Side chains at a designed interface with a bleomycin resistance protein

The target is a bleomycin resistance protein from Alphaproteobacteria. The site on it is built from two helical stretches and the loops nearby. One stretch runs from G26 to I35 and offers small residues such as A27 and A30 alongside the acidic D34. The other includes R96, V99 and F100. The loops contribute, among others, the acidic D24, the segment from G101 to R103, and P130.

Target sequence: MDTDLGTVPIGGFARMVPELIVTDLGASQAFWCDILGFNVAYQRPSERFVYLEHAGAQMMLRQRDGKWETGSMDLPLGRGVMFQIEVSDLEAVLKRINVFGCRIHSGPHEVWRQIGDHEGGQREVFLQDPDGYLVMMNQSLGQRPLPDPAWVSAAGRDGQRHDEKR

The binder is a 72-residue minibinder that meets this site with two helices.

Starting binder sequence: MPESLFDFENAAEMLRALRERLDRAARYRIRQAERDGLSDEDTVEAVIELLEDAARHFLEEKLEEYERRRRQ

Co-folded model of the target and the binder:
Amino acid sequence: MDTDLGTVPIGGFARMVPELIVTDLGASQAFWCDILGFNVAYQRPSERFVYLEHAGAQMMLRQRDGKWETGSMDLPLGRGVMFQIEVSDLEAVLKRINVFGCRIHSGPHEVWRQIGDHEGGQREVFLQDPDGYLVMMNQSLGQRPLPDPAWVSAAGRDGQRHDEKR
Amino acid sequence: MPESLFDFENAAEMLRALRERLDRAARYRIRQAERDGLSDEDTVEAVIELLEDAARHFLEEKLEEYERRRRQ
Repeated sequence: MDTDLGTVPIGGFARMVPELIVTDLGASQAFWCDILGFNVAYQRPSERFVYLEHAGAQMMLRQRDGKWETGSMDLPLGRGVMFQIEVSDLEAVLKRINVFGCRIHSGPHEVWRQIGDHEGGQREVFLQDPDGYLVMMNQSLGQRPLPDPAWVSAAGRDGQRHDEKR
Repeated sequence: MPESLFDFENAAEMLRALRERLDRAARYRIRQAERDGLSDEDTVEAVIELLEDAARHFLEEKLEEYERRRRQ
């Protein structure tokens, strides 16, 4: 008989929690749990459903049974959606990616983006789960100052020096 | 309470967890092989390779956790 197995997520339920319809729950759990590091908070085996959490992120997996399907379920699933998940140890994830032979969609990359008056850095890797759901795993690299404006304008700088004529 | 990593109750729980991990790994690799169009023979080899690596990784991880716990 089906029963809820597990506990409430640490820190309580999030205010937004995606539920992904999947074609094989075991294969999906290999990706989300065994490779990415999610843990099962609770599950409903007869519904082929698991509730997952990892470092504050929460999500659900449900093996396809006709519910909540909004159209054709042709692969890849999740078209137009990307999940971004920050972790504290991306190298551990990369090791498990290698152990499982998980195909990398893109990366790993080091990326720096302007955030206000600084740049924020991340190391990112993009993966697709067995059904094609796109996920970016990232680890923060901290912040650094914006580049000095003087070097950016060196070629066009100094109107005084141009016209030392005269 | 010093115990072996493989005492009866620990071994049973660990083997159940290993079985579940290997079942998931096999399902994952088979799906991947289907998408890649592998022959049955190549799929068998791919699954064998993954299960060996997954089992090794799982058991080494458990040994490290046990050794860490014993030092405390």

All structures here are computed, so every effect on binding is a prediction and none is a measurement.

At the start, binder helix 1 makes most of the contacts. Its R21 and R24 form salt bridges with target D34, its R27 and R31 with target D24, and its D36 with target R103. Binder Y28 lies against a largely nonpolar patch, and binder Q32 hydrogen bonds to the backbone of target G101. From helix 2, L50 rests on target F100 and H57 on target R96 and V99. Replacements are always in the binder. Each variant is made from the running best, initially the starting design, and compared with it.

1. R27K is predicted to leave binding about the same. In helix 1, binder R27 lies against target D24, G26 and A27 and forms a salt bridge with D24. Lysine keeps the positive charge but touches only G26. Elsewhere, binder R31 gains a hydrogen bond to target T23 and binder H57 reaches target K95, while a little packing is lost. Either the salt bridge from position 27 is worth little or these shifts make up for it. The starting design remains the running best.

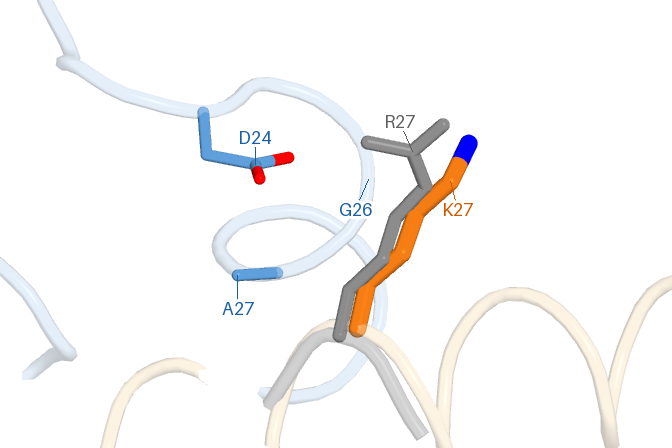
R27K beside target D24, G26 and A27, with the old side chain in gray, the new one in orange and target residues in blue. Dashes in these pictures mark polar contacts in a single prediction; the text follows the consensus of the predictions, so the two can differ.

2. R27Y+Y28M is predicted to bind far more weakly. The pair removes the bridge from binder R27 to target D24, along with the ring that binder Y28 sets against target A30, F31, I35, C102 and P130. The variant has no reliable modeled placement, so its new contacts are unknown. A bulky ring at 27 or a flexible chain at 28 could each be at fault, and the two cannot be separated here.

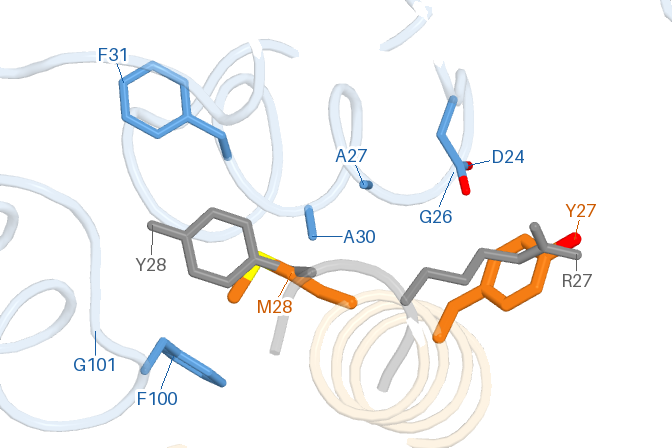
R27Y+Y28M with target D24, G26, A27, A30, F31, F100 and G101.

3. R24K is predicted to weaken binding greatly. Binder R24, in helix 1, lies along target G26, Q29 and A30 and forms a salt bridge with target D34. With lysine there, the model finds no convincing arrangement of the complex. Since the charge is unchanged, the inference is that this position needs something more: arginine's longer reach, or its flat guanidinium group, which can donate several hydrogen bonds.

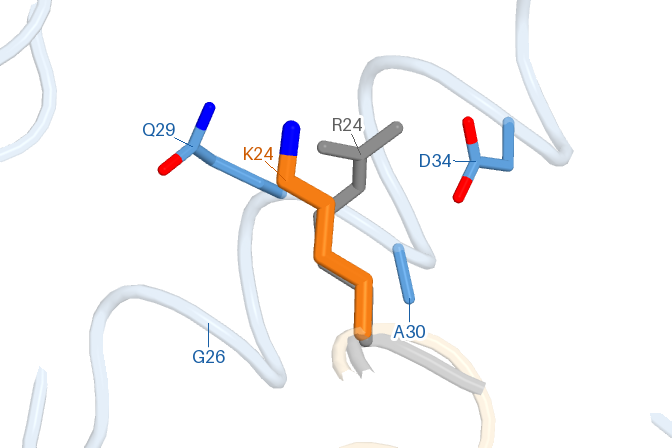
R24K with target G26, Q29, A30 and D34.

4. With R21Q+H57K, the design is predicted to bind much more weakly. Binder R21 has a salt bridge to target D34, whereas the neutral glutamine only grazes that residue. In helix 2, binder H57 rests on target R96 and V99, and lysine finds no lasting contact, perhaps because its charge is unwelcome near target K95 and R96. Binder R31 also swaps its salt bridge from target D24 to D131, and binder Q32 loses its hydrogen bond. Both helices give up contacts, so neither replacement can take the blame alone.

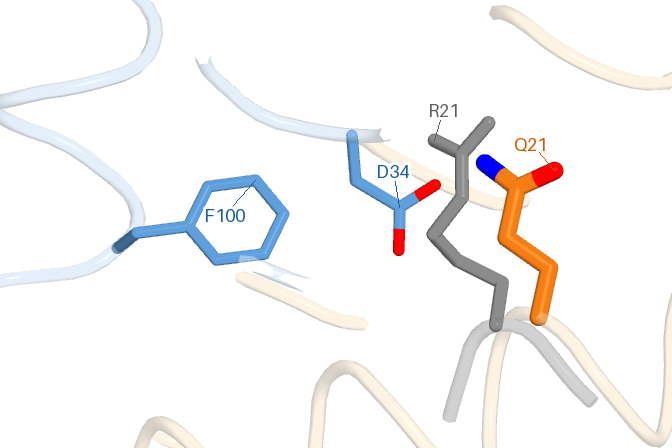
R21Q with target D34 and F100.

5. For R24Y, the prediction is much weaker binding. Tyrosine offers a flat surface and a hydroxyl, but it cannot replace the salt bridge from binder R24 to target D34. Its rigid ring may also sit poorly along target G26, Q29 and A30. No dependable pose emerges to test either idea.

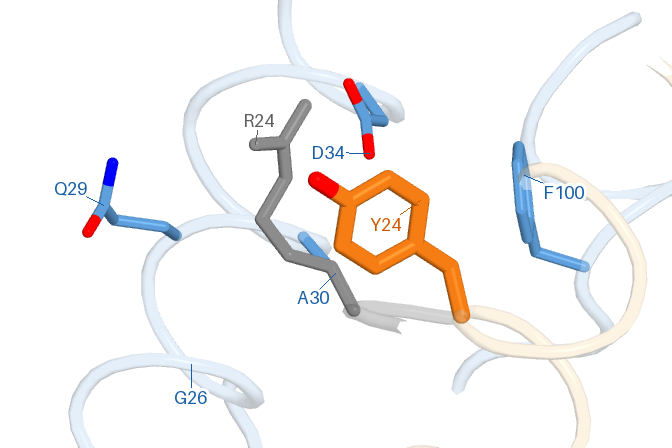
R24Y with target G26, Q29, A30, D34 and F100.

6. R31W+H57Q is predicted to weaken binding. Tryptophan gives up the salt bridge from binder R31, in helix 1, to target D24 and leans on target P130 instead. Glutamine at 57 only brushes target R96 and V99, where histidine sits firmly. Binder R24, R27 and Y28 each lose some packing, while binder Q32 and L50 pick up contacts with target F100 and V99, respectively. The large ring may shift helix 1, though the loosened contact at 57 could matter as much.

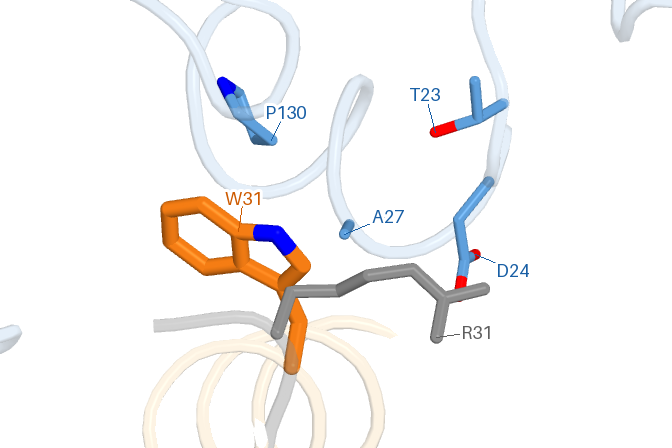
R31W with target T23, D24, A27 and P130.

7. R27P+D36Y is predicted to bind far more weakly. Salt bridges from binder R27 to target D24 and from binder D36 to target R103 are both removed, and the model cannot place the variant with confidence. Proline lacks the backbone NH that a helix needs, so a distorted helix 1 is a plausible cause. The pairing leaves the part played by D36Y unknown.

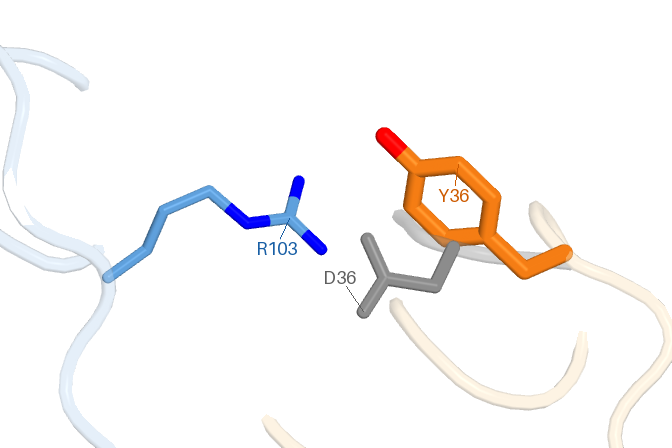
D36Y near target R103, with the variant laid onto the earlier design's pose.

8. R24M is predicted to weaken binding sharply. Methionine resembles the greasy stem of arginine, which runs past target G26, Q29 and A30, but it has no charge to offer target D34. Again there is no trustworthy pose. Lysine, tyrosine and methionine have each been tried alone here with the same result, which suggests that the site needs arginine's combination of length, charge and hydrogen bonding. The starting design is still the running best.

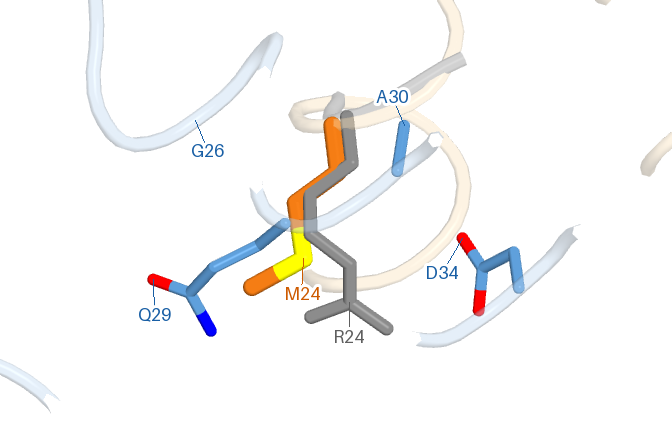
R24M with target G26, Q29, A30 and D34.

9. R31V is predicted to bind more tightly. Valine cannot keep the salt bridge from binder R31 to target D24, but it stays in contact with D24 and adds target A27. The gain comes even though binder Q32 loses its hydrogen bond to target G101 in this model. A compact nonpolar group probably fits this spot better than a long, mobile one. An exposed salt bridge can be worth little, because both charges are already well satisfied by water. R31V is carried forward as the running best.

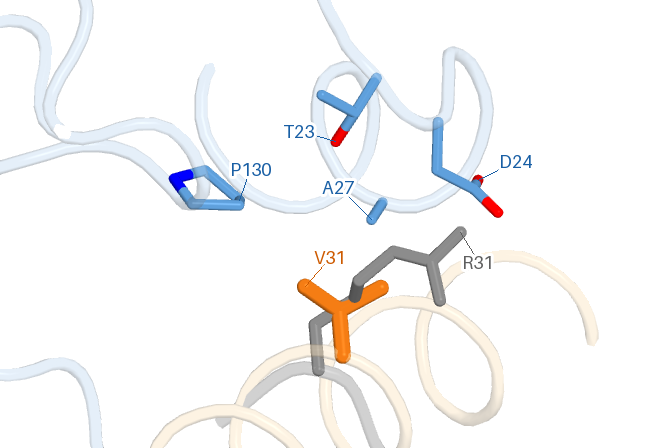
R31V with target T23, D24, A27 and P130.

10. R27A+A54V is predicted to strengthen binding. Alanine at binder position 27 drops the salt bridge to target D24 but still nestles against target G26 and A27, small residues that allow a helix to come close. In helix 2, binder A54 hardly reaches target V99, while the larger valine packs against target F100. Snugger packing at either place could explain the gain, and no variant isolates them. Both replacements join R31V in the new running best.

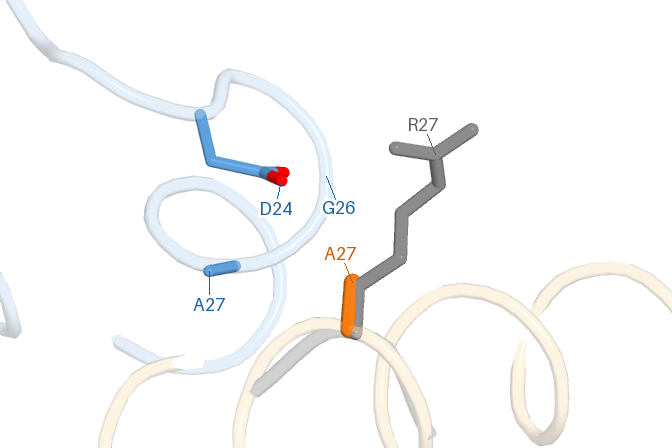
R27A with target D24, G26 and A27.

11. Y28W leaves predicted binding essentially unchanged. In the running best, binder Y28 touches target A27, A30, F31, I35 and P130. Tryptophan keeps A27, A30 and I35 and trades the others for F100 and C102, while binder A25 gains contact with target F100. The patch seems to accept either large aromatic ring, with gains and losses roughly balanced. Tyrosine is retained.

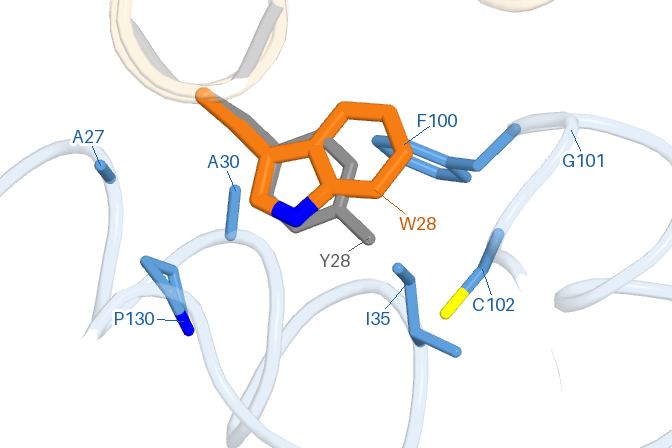
Y28W with target A27, A30, I35, F100, G101, C102 and P130.

12. V31W+Q32G is predicted to bind much more weakly. Tryptophan leaves the spot that binder V31 fills beside target D24 and A27, and instead packs against target P130 and hydrogen bonds to its backbone. Glycine removes the bond from binder Q32 to the backbone of target G101, present again in the running best, and it is also a poor helix former. Binder R24 and Y28 lose some packing, as they do in variant 6. Bulk at 31 is thus a recurring suspect, although tryptophan is never tried alone.

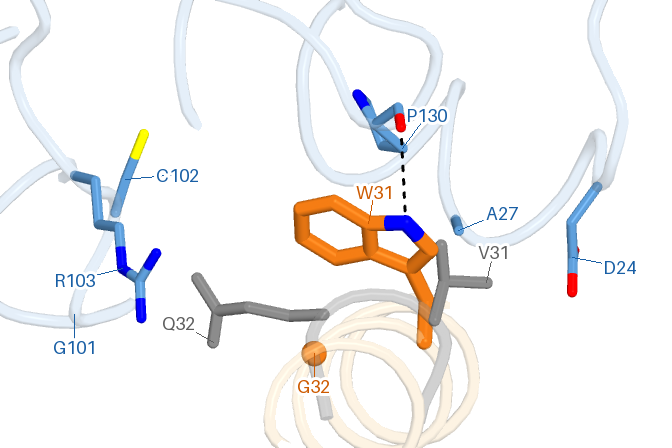
V31W+Q32G with target D24, A27, G101, C102, R103 and P130.

13. Y28H+V31L is predicted to weaken binding by a wide margin. The smaller, more polar histidine keeps target A27, A30 and P130 and adds C102, but loses the hydrophobic F31 and I35 that tyrosine reaches. Leucine only skims target T23, D24, A27 and P130, without the firm contact that valine makes. Binder A27 also comes away from target G26. Both replacements appear to loosen the fit of helix 1, in unknown proportions.

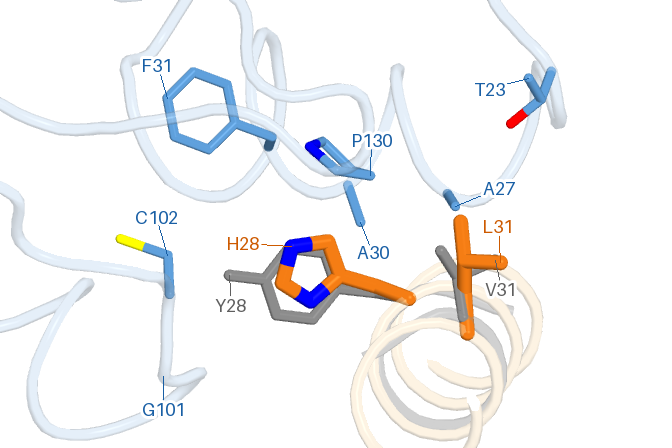
Y28H+V31L with target T23, A27, A30, F31, G101, C102 and P130.

14. With A27L+R35N, binding is predicted to be far weaker. In the running best, binder R35 of helix 1 hydrogen bonds to target T23, lies against L75 and forms a salt bridge with D131. Asparagine is neutral and probably too short to do the same, while leucine may crowd target G26 and A27 where alanine fits closely. The variant's placement is too uncertain to show which matters more.

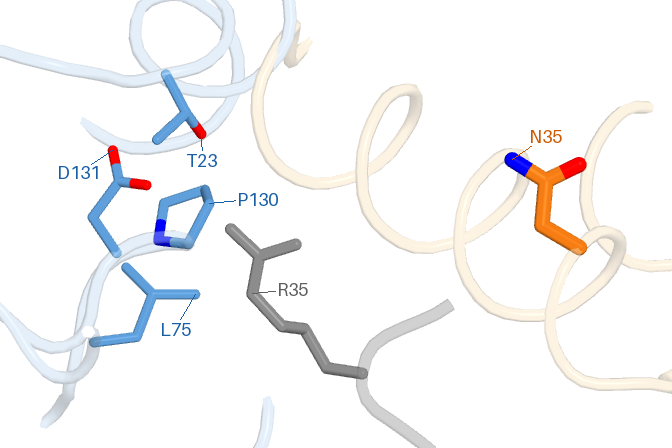
R35N with target T23, L75, P130 and D131, the variant laid onto the earlier design's pose.

15. L63V is predicted to make no real difference to binding. Position 63 lies in binder helix 2, and neither leucine nor valine there has a steady contact with the target. Valine is less favorable in a helix, but no cost is evident. The replacement is not kept.

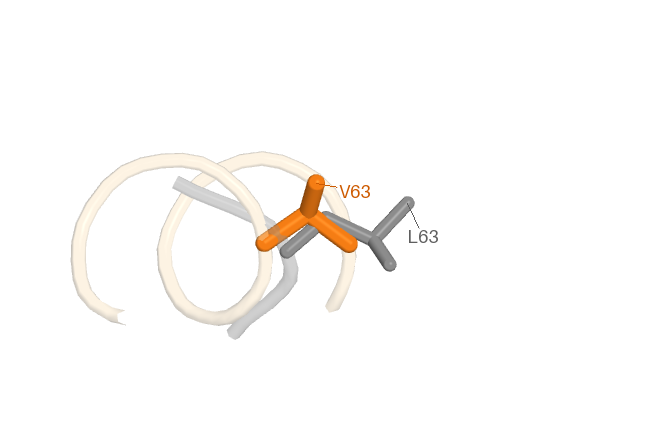
L63V, with no target residue close enough to be drawn.

16. E34R+L63G is predicted to bind about as well as the running best. Binder positions 34, in helix 1, and 63, in helix 2, make no lasting target contact before or after. That probably explains why even a charge reversal and a glycine pass unnoticed, though it says little about the stability of the binder itself. Neither is carried forward.

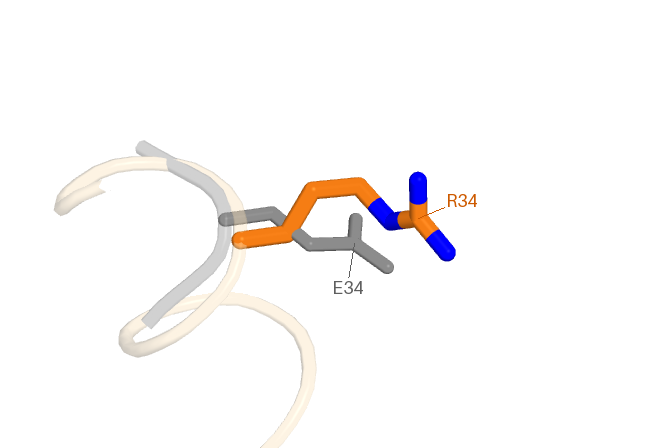
E34R, with no target residue close enough to be drawn.

17. L50F is predicted to weaken binding. Like the leucine it replaces in helix 2, phenylalanine packs against target F100. However, binder V54 loses its own contact with F100, and binder R24 and R35 lose their packing with target G26 and L75, respectively. The larger, stiffer ring may push its neighbors out of place. Leucine stays.

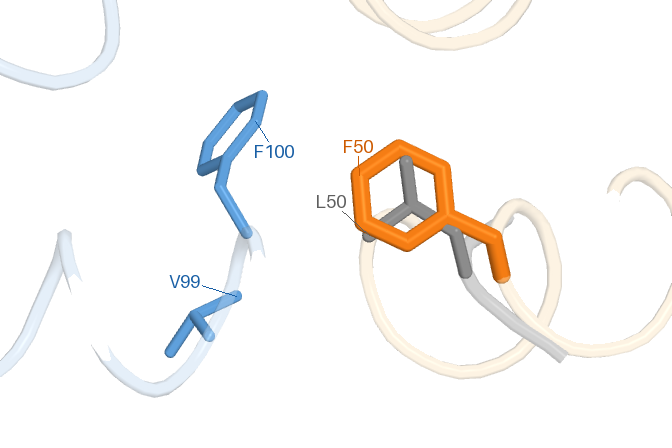
L50F with target V99 and F100.

The best design overall is variant 10, which carries R27A+R31V+A54V. It is predicted to bind far more tightly than the starting design, and its interface is modeled with confidence.

Final binder sequence: MPESLFDFENAAEMLRALRERLDRAAAYRIVQAERDGLSDEDTVEAVIELLEDVARHFLEEKLEEYERRRRQ

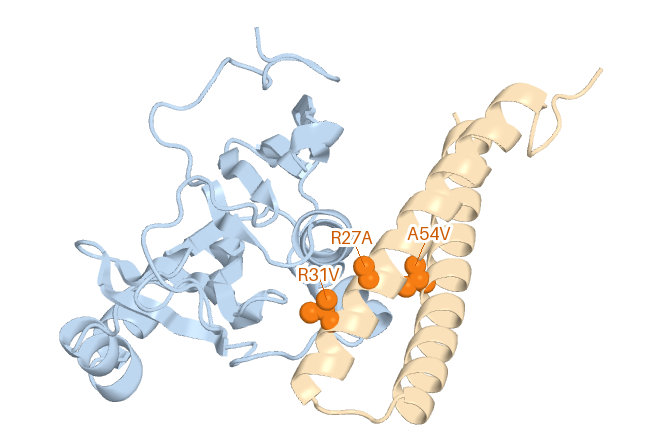
The final complex, with the target in pale blue, the binder in pale orange and the side chains that differ from the start as orange spheres.

For this target, the predictions favor a first helix with arginines flanking a close-fitting, largely nonpolar center. The firmest requirement is binder R24, paired with target D34, where even lysine is no substitute. Binder R21, also on D34, and binder R35, on target D131, look worth keeping, though they are changed only in pairs. In the center, the models favor alanine at binder 27, tyrosine or tryptophan at 28, and valine at 31, with binder Q32 beside them reaching the backbone of target G101. Salt bridges to target D24 appear dispensable. On helix 2, the favored arrangement sets the moderately sized L50 and V54 against target F100, and H57 against target K95, R96 and V99. Binder positions 34 and 63 offer no predicted gain.

The predictions argue against replacing binder R24 or enlarging L50 to phenylalanine. With less certainty, since the evidence comes from paired replacements, they also disfavor bulky hydrophobic residues at 27 and 31, histidine or methionine at 28, lysine or glutamine at 57, and proline or glycine in the contact stretch of helix 1.